# Fitting a nanobody to a Pseudomonas immunity protein

The site on this Pseudomonas immunity protein posed a mixed chemical problem. A helical stretch placed charged side chains beside aromatic ones, and the adjoining loop offered prolines, small hydrophobic groups and exposed backbone. A binder had to cover nonpolar surface without stranding polar groups. All structures here came from models, and their effects on binding were computed, not measured.

Target sequence: MSIVEQIVKNESVEDVLTLFALNKGLPSLDMMFSRYRREVIISGEFLRVYRRLFDEGVLAPGDNIIAAKGPNWKEPKFLSDKRYAV

Starting nanobody (VHH): QVQLQESGGGLVQPGGSLRLSCAASGSISSHYTMGWYRQAPGKQREPVAISSFSGRGIYAEPVKGRFTISRDNAQNKVYLQMNSLKPEDTAVYYCWLFDYVTLAVSWGQGTQVTVSS

Modelled complex:
């Protein structure tokens, strides 16, 4: 199981998007969740959380449909805890 | 399609104030957020302020307490009141709009703010 798959399956949608939206556009993020955690897409949680992260200033618009860090961006706890050593 | 037009930039002395405006026109959804970025010469664009959908202001640390963002939803405008301006606030300021229905982002052309003695 890849590190990406482990993170998507085990961490909150909020924490996954806080990190991965910085280098993946919306279609790639959708595909990542559709592949590994489809219930998040079907329930509508993915889009609700994505919008909320922009609304709360965790994310801000970036270049080429990729988000940038917003004023309230903070490193997700799973990353600062080093849960996924490579 | 959404078009954004900034105004209110100019030259001001340190400690002065400016008020930026951004007017949105075109096919705008009922649910969106607006904000401001800035870009100083030779630097990357950085977020300055965000007006959440509910109208709450969210600010980058360098501008907290000095800048205030507000919205006029009836006119689809956002304002940035910039007080106690410093030379390091010198930049081109860009308005942006994120449409929550279409998931599209729109950018303005920018307005120059120069803070200089």
């Amino acid at each position: 199981m890849s590190i990406v798959e482990q993170i998507v399956k085990n961490e909150s949608v909020e924490d996954v998007l806080t990190l991965f939206a910085l280098n993946k556009g919306l279609p790639s993020l959708d595909m990542m969740f559709s592949r590994y955690r489809r219930e998040v897409i079907i329930s509508g949680e993915f889009l609700r959380v994505y919008r909320r992260l922009f609304d709360e200033g965790v994310l801000a618009p970036g270049d080429n449909i990729i988000a940038a860090k917003g004023p309230n961006w903070k490193e997700p706890k799973f990353l600062s805890d080093k849960r996924y050593a490579v | 399609q959404v078009q954004l037009q900034e105004s209110g930039g100019g030259l001001v002395q340190p400690g002065g104030s400016l008020r930026l405006s951004c007017a949105a026109s075109g096919s705008i959804s009922s649910h969106y957020t607006m904000g401001w970025y800035r870009q100083a010469p030779g630097k990357q664009r950085e977020p300055v302020a965000i007006s959440s959908f509910s109208g709450r202001g969210i600010y980058a640390e360098p501008v907290k307490g000095r800048f205030t963002i507000s919205r006029d939803n009836a006119q689809n405008k956002v304002y940035l009141q910039m007080n106690s301006l410093k030379p390091e606030d010198t930049a081109v300021y860009y308005c942006w709009l994120f449409d929550y229905v279409t998931l599209a982002v729109s950018w303005g052309q920018g307005t120059q703010v120069t803070v200089s003695s």

Numbering runs sequentially along each chain, not by an antibody scheme. Swaps always refer to the nanobody, and the starting design served as the first lead.

## 1. Phe53Ser and Ile58Tyr

With Phe53Ser and Ile58Tyr in CDR2, predicted binding was reduced. Ser53 added a hydrogen bond to target Asp55, while Tyr58 reached target Asn72 but left target Pro71. The new polar contact may not have repaid the lost hydrophobic one.

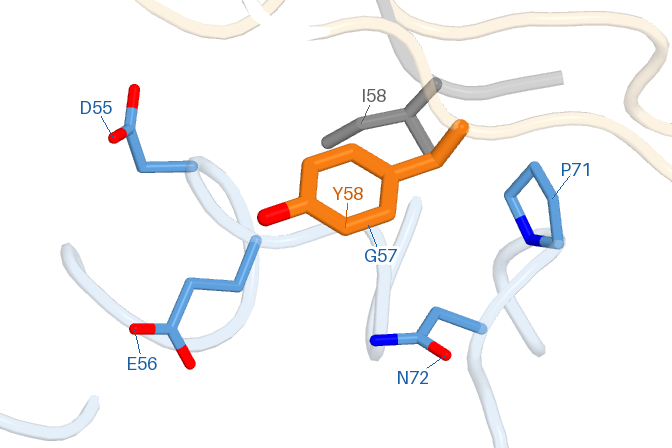
Ile58Tyr near target Glu56, Gly57, Pro71 and Asn72, with the old side chain gray, the new one orange and target residues blue. Here and below, any dashes link polar atoms that lie close in one sampled model; a bond that most other predictions lack is treated as absent in the text.

## 2. Phe98Trp and Leu103Ala

The CDR3 swaps Phe98Trp and Leu103Ala ranked far worse, yielding no reliable complex. Phe98 had rested against target Phe54, and Leu103 against target Leu26 and Arg51. Enlarging one side chain while truncating the other may have spoiled the fit.

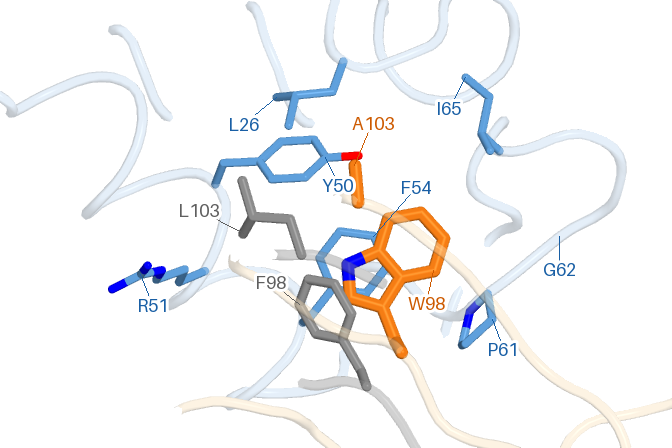
Phe98Trp and Leu103Ala near target Leu26, Arg51 and Phe54.

## 3. Ile58Gln and Tyr100Glu

Combining Ile58Gln in CDR2 with Tyr100Glu in CDR3 greatly reduced predicted binding, and the nanobody could not be placed with confidence. Ile58 had covered target Pro71, and Tyr100 had hydrogen-bonded to target Asp55. Both swaps removed nonpolar surface, and glutamate risked repelling the aspartate.

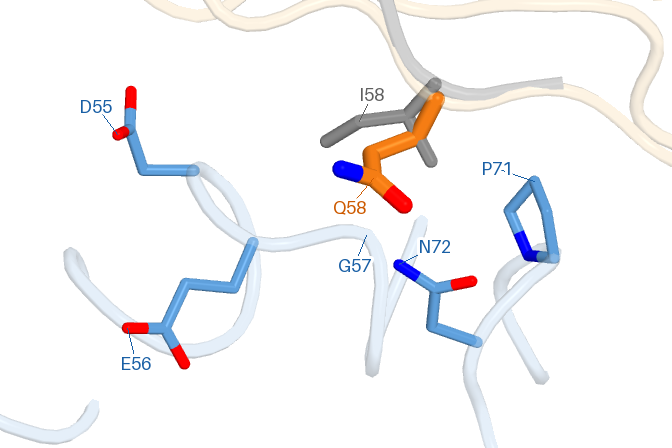
Ile58Gln, overlaid on the earlier design's pose, near target Glu56, Gly57 and Pro71.

## 4. Arg56Met and Phe98Ile

The candidate carrying Arg56Met in CDR2 and Phe98Ile was far inferior by the score. Its binding geometry was uncertain. Arg56 had only grazed target Asp55 and Glu56, but its charge may have complemented them, while position 98 lost the ring that had met target Phe54.

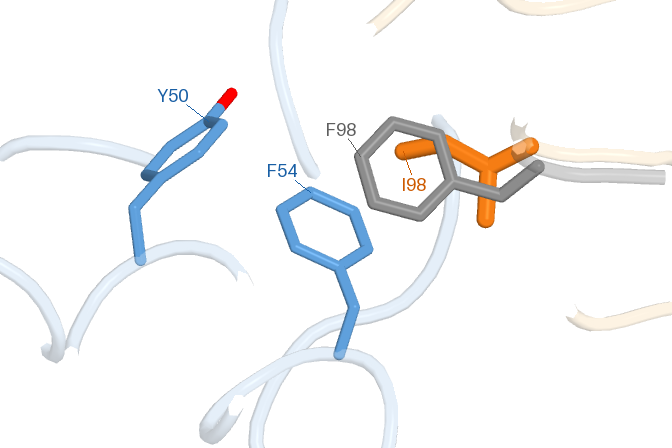
Phe98Ile near target Tyr50 and Phe54.

## 5. Thr33Ser and Tyr59Ser

Thr33Ser in CDR1 and Tyr59Ser in CDR2 gave a candidate predicted to bind more weakly. Both positions were peripheral, lying near target Asp55 and Pro71, respectively. The nanobody's Ser54 gained a hydrogen bond to target Asp55 and its Ile58 lost touch with target Gly57, shifts that did not clearly explain the decline.

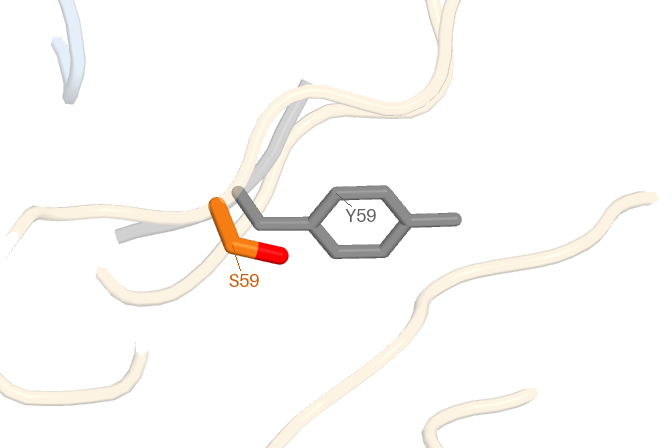
Tyr59Ser, with no target residue close enough to be drawn.

## 6. Phe98Trp and Tyr100Val

Paired with Tyr100Val, Phe98Trp ranked worse than the current lead. Trp98 spread beyond target Phe54 to Tyr50, Arg51 and Pro61. Val100 kept its backbone bond to target Arg51 but lost tyrosine's contacts with target Asp55. Since Trp98 was accommodated here, Leu103Ala became the likelier suspect in candidate 2.

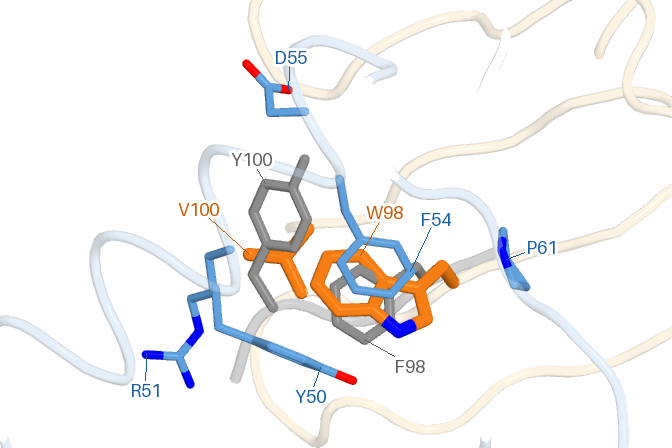
Phe98Trp and Tyr100Val near target Tyr50, Arg51, Phe54, Asp55 and Pro61.

## 7. Phe98Gln and Val105Trp

Predicted binding was improved by Phe98Gln and Val105Trp in CDR3, and this candidate became the current lead. Gln98 still met target Phe54. Whereas Val105 had touched only target Pro61, Trp105 lay against target Phe54 and the loop from Pro61 to Ala67, hydrogen-bonding to the backbone of Gly62 and Asn64. Framework Trp107 also bonded to target Gly62.

Tryptophan's broad ring and hydrogen-bond donor suit a loop that is both nonpolar and rich in backbone carbonyls. It plausibly drove the gain, although neither swap was tested alone.

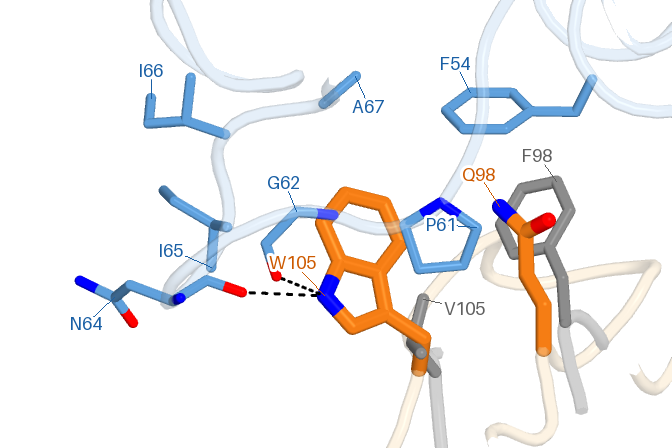
Val105Trp and Phe98Gln near target Phe54, Pro61, Gly62, Asn64 and Ile66.

## 8. Thr33Ser and Ile50Thr

Thr33Ser together with Ile50Thr in CDR2 was predicted to bind more tightly, and both swaps were carried forward. Neither new residue held a lasting contact, and position 50 released target Pro71. However, the nanobody's Ser52 gained a hydrogen bond to target Asp55, and its Phe53 settled against that residue, suggesting an indirect benefit.

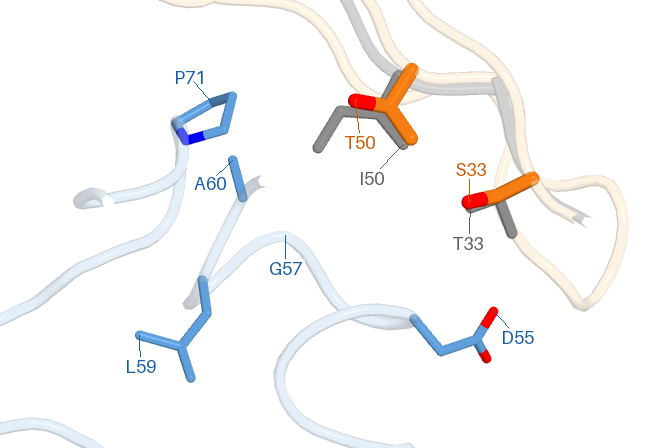
Ile50Thr and Thr33Ser near target Asp55, Gly57 and Pro71.

## 9. Thr50Ile and Val101Gln

The reversion Thr50Ile, with Val101Gln in CDR3, ranked better and supplied the next lead. Ile50 recovered its hydrophobic contact with target Pro71, so threonine had apparently not been essential to the previous gain. Gln101 simply retained valine's backbone bond to target Arg51, leaving any side-chain benefit unexplained.

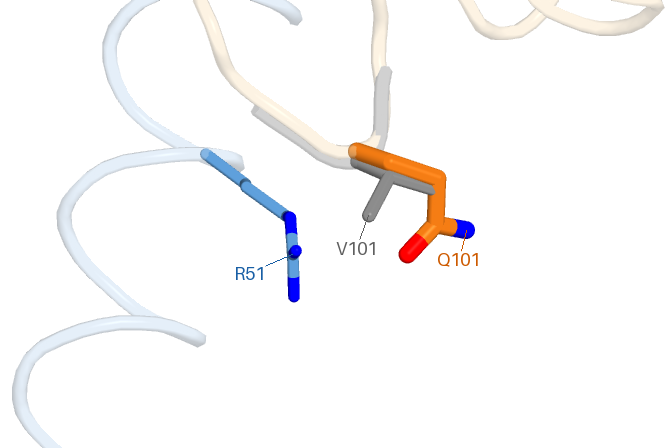
Val101Gln beside target Arg51.

## 10. Phe53Met and Ile58Gln

Phe53Met and Ile58Gln were together predicted to bind far worse, with no dependable pose. Phe53 had leaned on target Asp55, and Ile58 on target Glu56 and Pro71. The resemblance to candidate 3 suggested, without proving, that glutamine suited position 58 poorly.

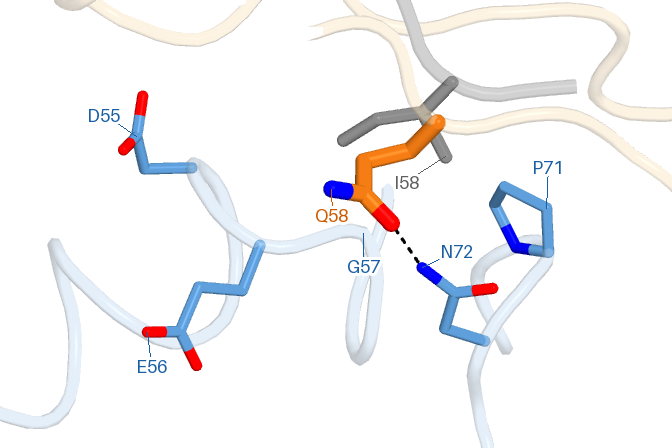
Ile58Gln near target Glu56, Gly57 and Pro71.

## 11. Gln98Phe and Trp105Glu

After Gln98Phe and Trp105Glu, predicted binding was sharply reduced and no credible complex emerged. Phe98 had been tolerated in the starting design, which pointed toward Glu105. It removed the ring spanning the target loop and probably brought negative charge near target Asp63.

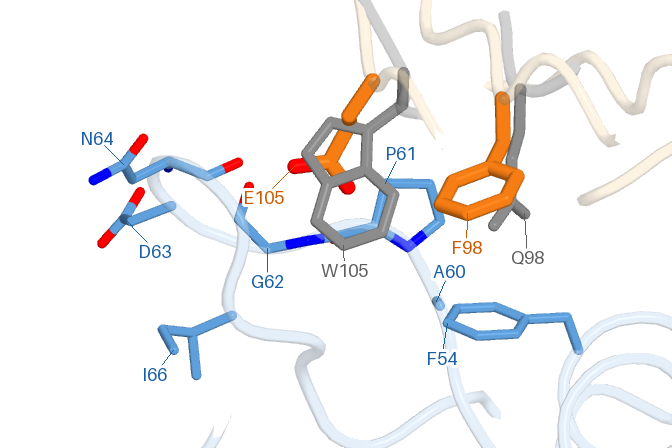
Trp105Glu and Gln98Phe, overlaid on the earlier design's pose, near target Phe54, Pro61 and Asp63.

## 12. Ser52Ala and Phe53Ser

The CDR2 pair Ser52Ala and Phe53Ser was inferior by the score. Ala52 lacked the hydroxyl that had bonded to target Asp55, and the nanobody's Ser54 lost its bonds there too. Ser53 and Tyr100 formed new bonds to that aspartate, apparently without compensating.

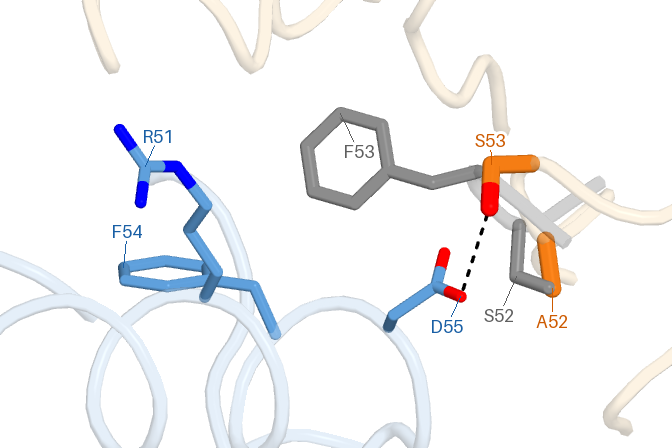
Phe53Ser and Ser52Ala near target Arg51, Phe54 and Asp55.

## 13. Ile50Tyr and Tyr100Glu

With Ile50Tyr and Tyr100Glu, the nanobody was predicted to bind more weakly. Tyr50 kept contact with target Pro71 and added hydrogen bonds to the backbone of target Phe54 and Gly57. Glu100 preserved tyrosine's contacts with target Arg51 but formed no salt bridge. The contacts did not explain the decline, though repulsion from target Asp55 was possible.

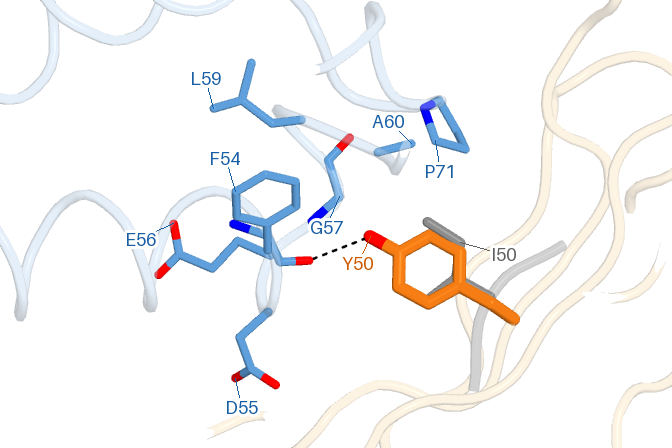
Ile50Tyr near target Phe54, Gly57 and Pro71.

## 14. Phe53Lys and Trp96Leu

Phe53Lys, combined with Trp96Leu in CDR3, ranked far worse. Lys53 kept the backbone bond to target Asp55 but neither nestled against it nor paired with its charge, and the neighboring serines lost bonds to it. Leu96 still touched target Pro61, though presumably with less surface than tryptophan.

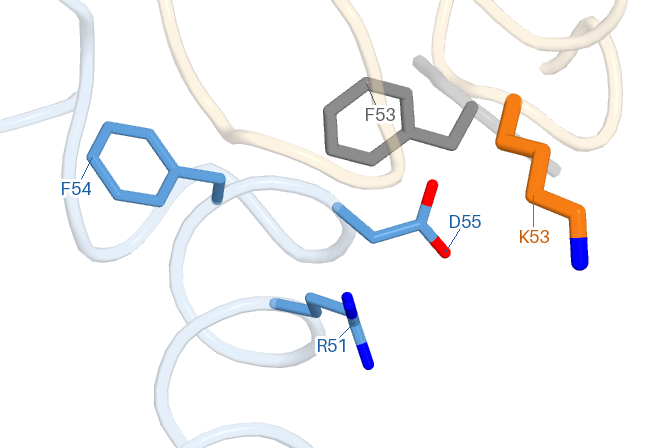
Phe53Lys near target Arg51, Phe54 and Asp55.

## 15. Ile58Phe and Trp105Arg

Ile58Phe and Trp105Arg greatly reduced predicted binding and left the pose unresolved. Arginine can donate hydrogen bonds, but probably could not replace tryptophan's broad contact with the target loop. Phenylalanine may also have been too bulky beside target Glu56 and Pro71.

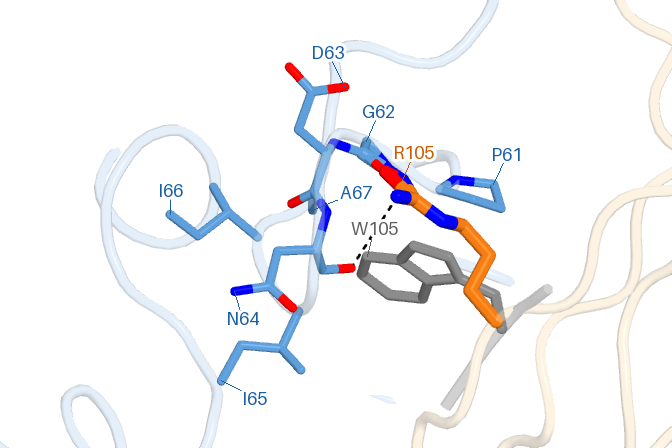
Trp105Arg near target Pro61, Gly62, Asp63 and Asn64.

## 16. Ile50Thr and Ser54Glu

The CDR2 swaps Ile50Thr and Ser54Glu were far inferior by the score. Thr50 only brushed target Pro71. Glu54 lost serine's hydrogen bonds to target Asp55, as did neighboring Ser52, although the nanobody's Arg56 gained a salt bridge there. Because Thr50 had been tolerated in candidate 8, placing an acid beside an acid was the likelier cause.

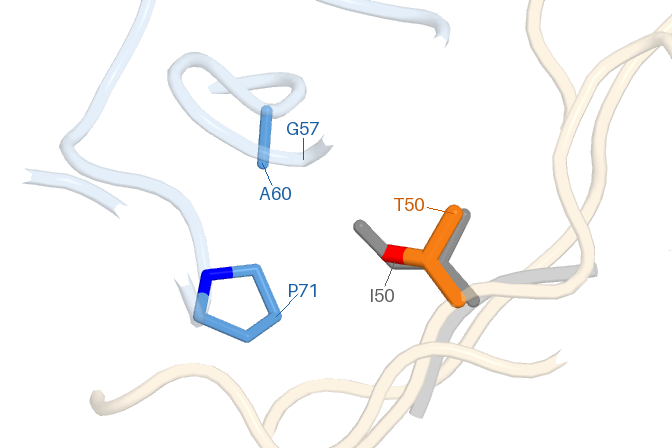
Ile50Thr near target Gly57, Ala60 and Pro71.

## What the predictions favor

Candidate 9 was the best overall, carrying Thr33Ser, Phe98Gln, Val101Gln and Val105Trp. It ranked far better than the start, and its interface was modelled with confidence.

Final nanobody: QVQLQESGGGLVQPGGSLRLSCAASGSISSHYSMGWYRQAPGKQREPVAISSFSGRGIYAEPVKGRFTISRDNAQNKVYLQMNSLKPEDTAVYYCWLQDYQTLAWSWGQGTQVTVSS

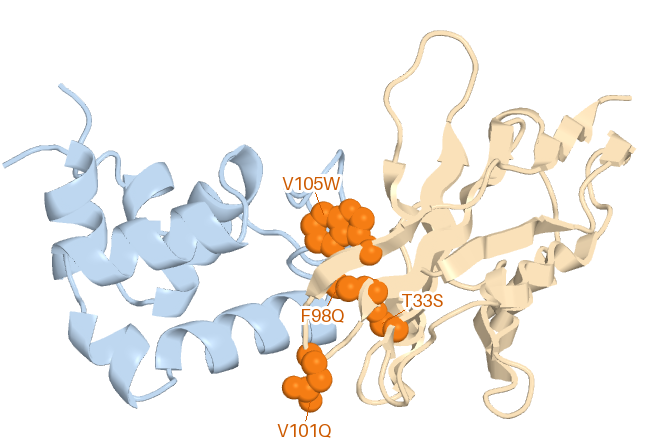
The final complex, with the target pale blue, the nanobody pale orange and side chains differing from the start as orange spheres.

The predictions favored aromatic cover for the target loop around Pro61, provided by the nanobody's Trp105 with Tyr37, Trp96 and Trp107. Framework Arg45 paired with target Asp63. Target Asp55 was best served by small hydroxyl donors at nanobody positions 52 and 54, flanking Phe53, and target Pro71 by the hydrophobic Ile50 and Ile58. Gln98 sufficed beside target Phe54, while Leu103 and the backbone at positions 100 and 101 engaged target Arg51.

Since swaps came in pairs, the warnings remain inferences. The predictions disfavored charge at nanobody position 105, acids near target Asp55, glutamine at position 58, and smaller side chains at positions 96 and 103.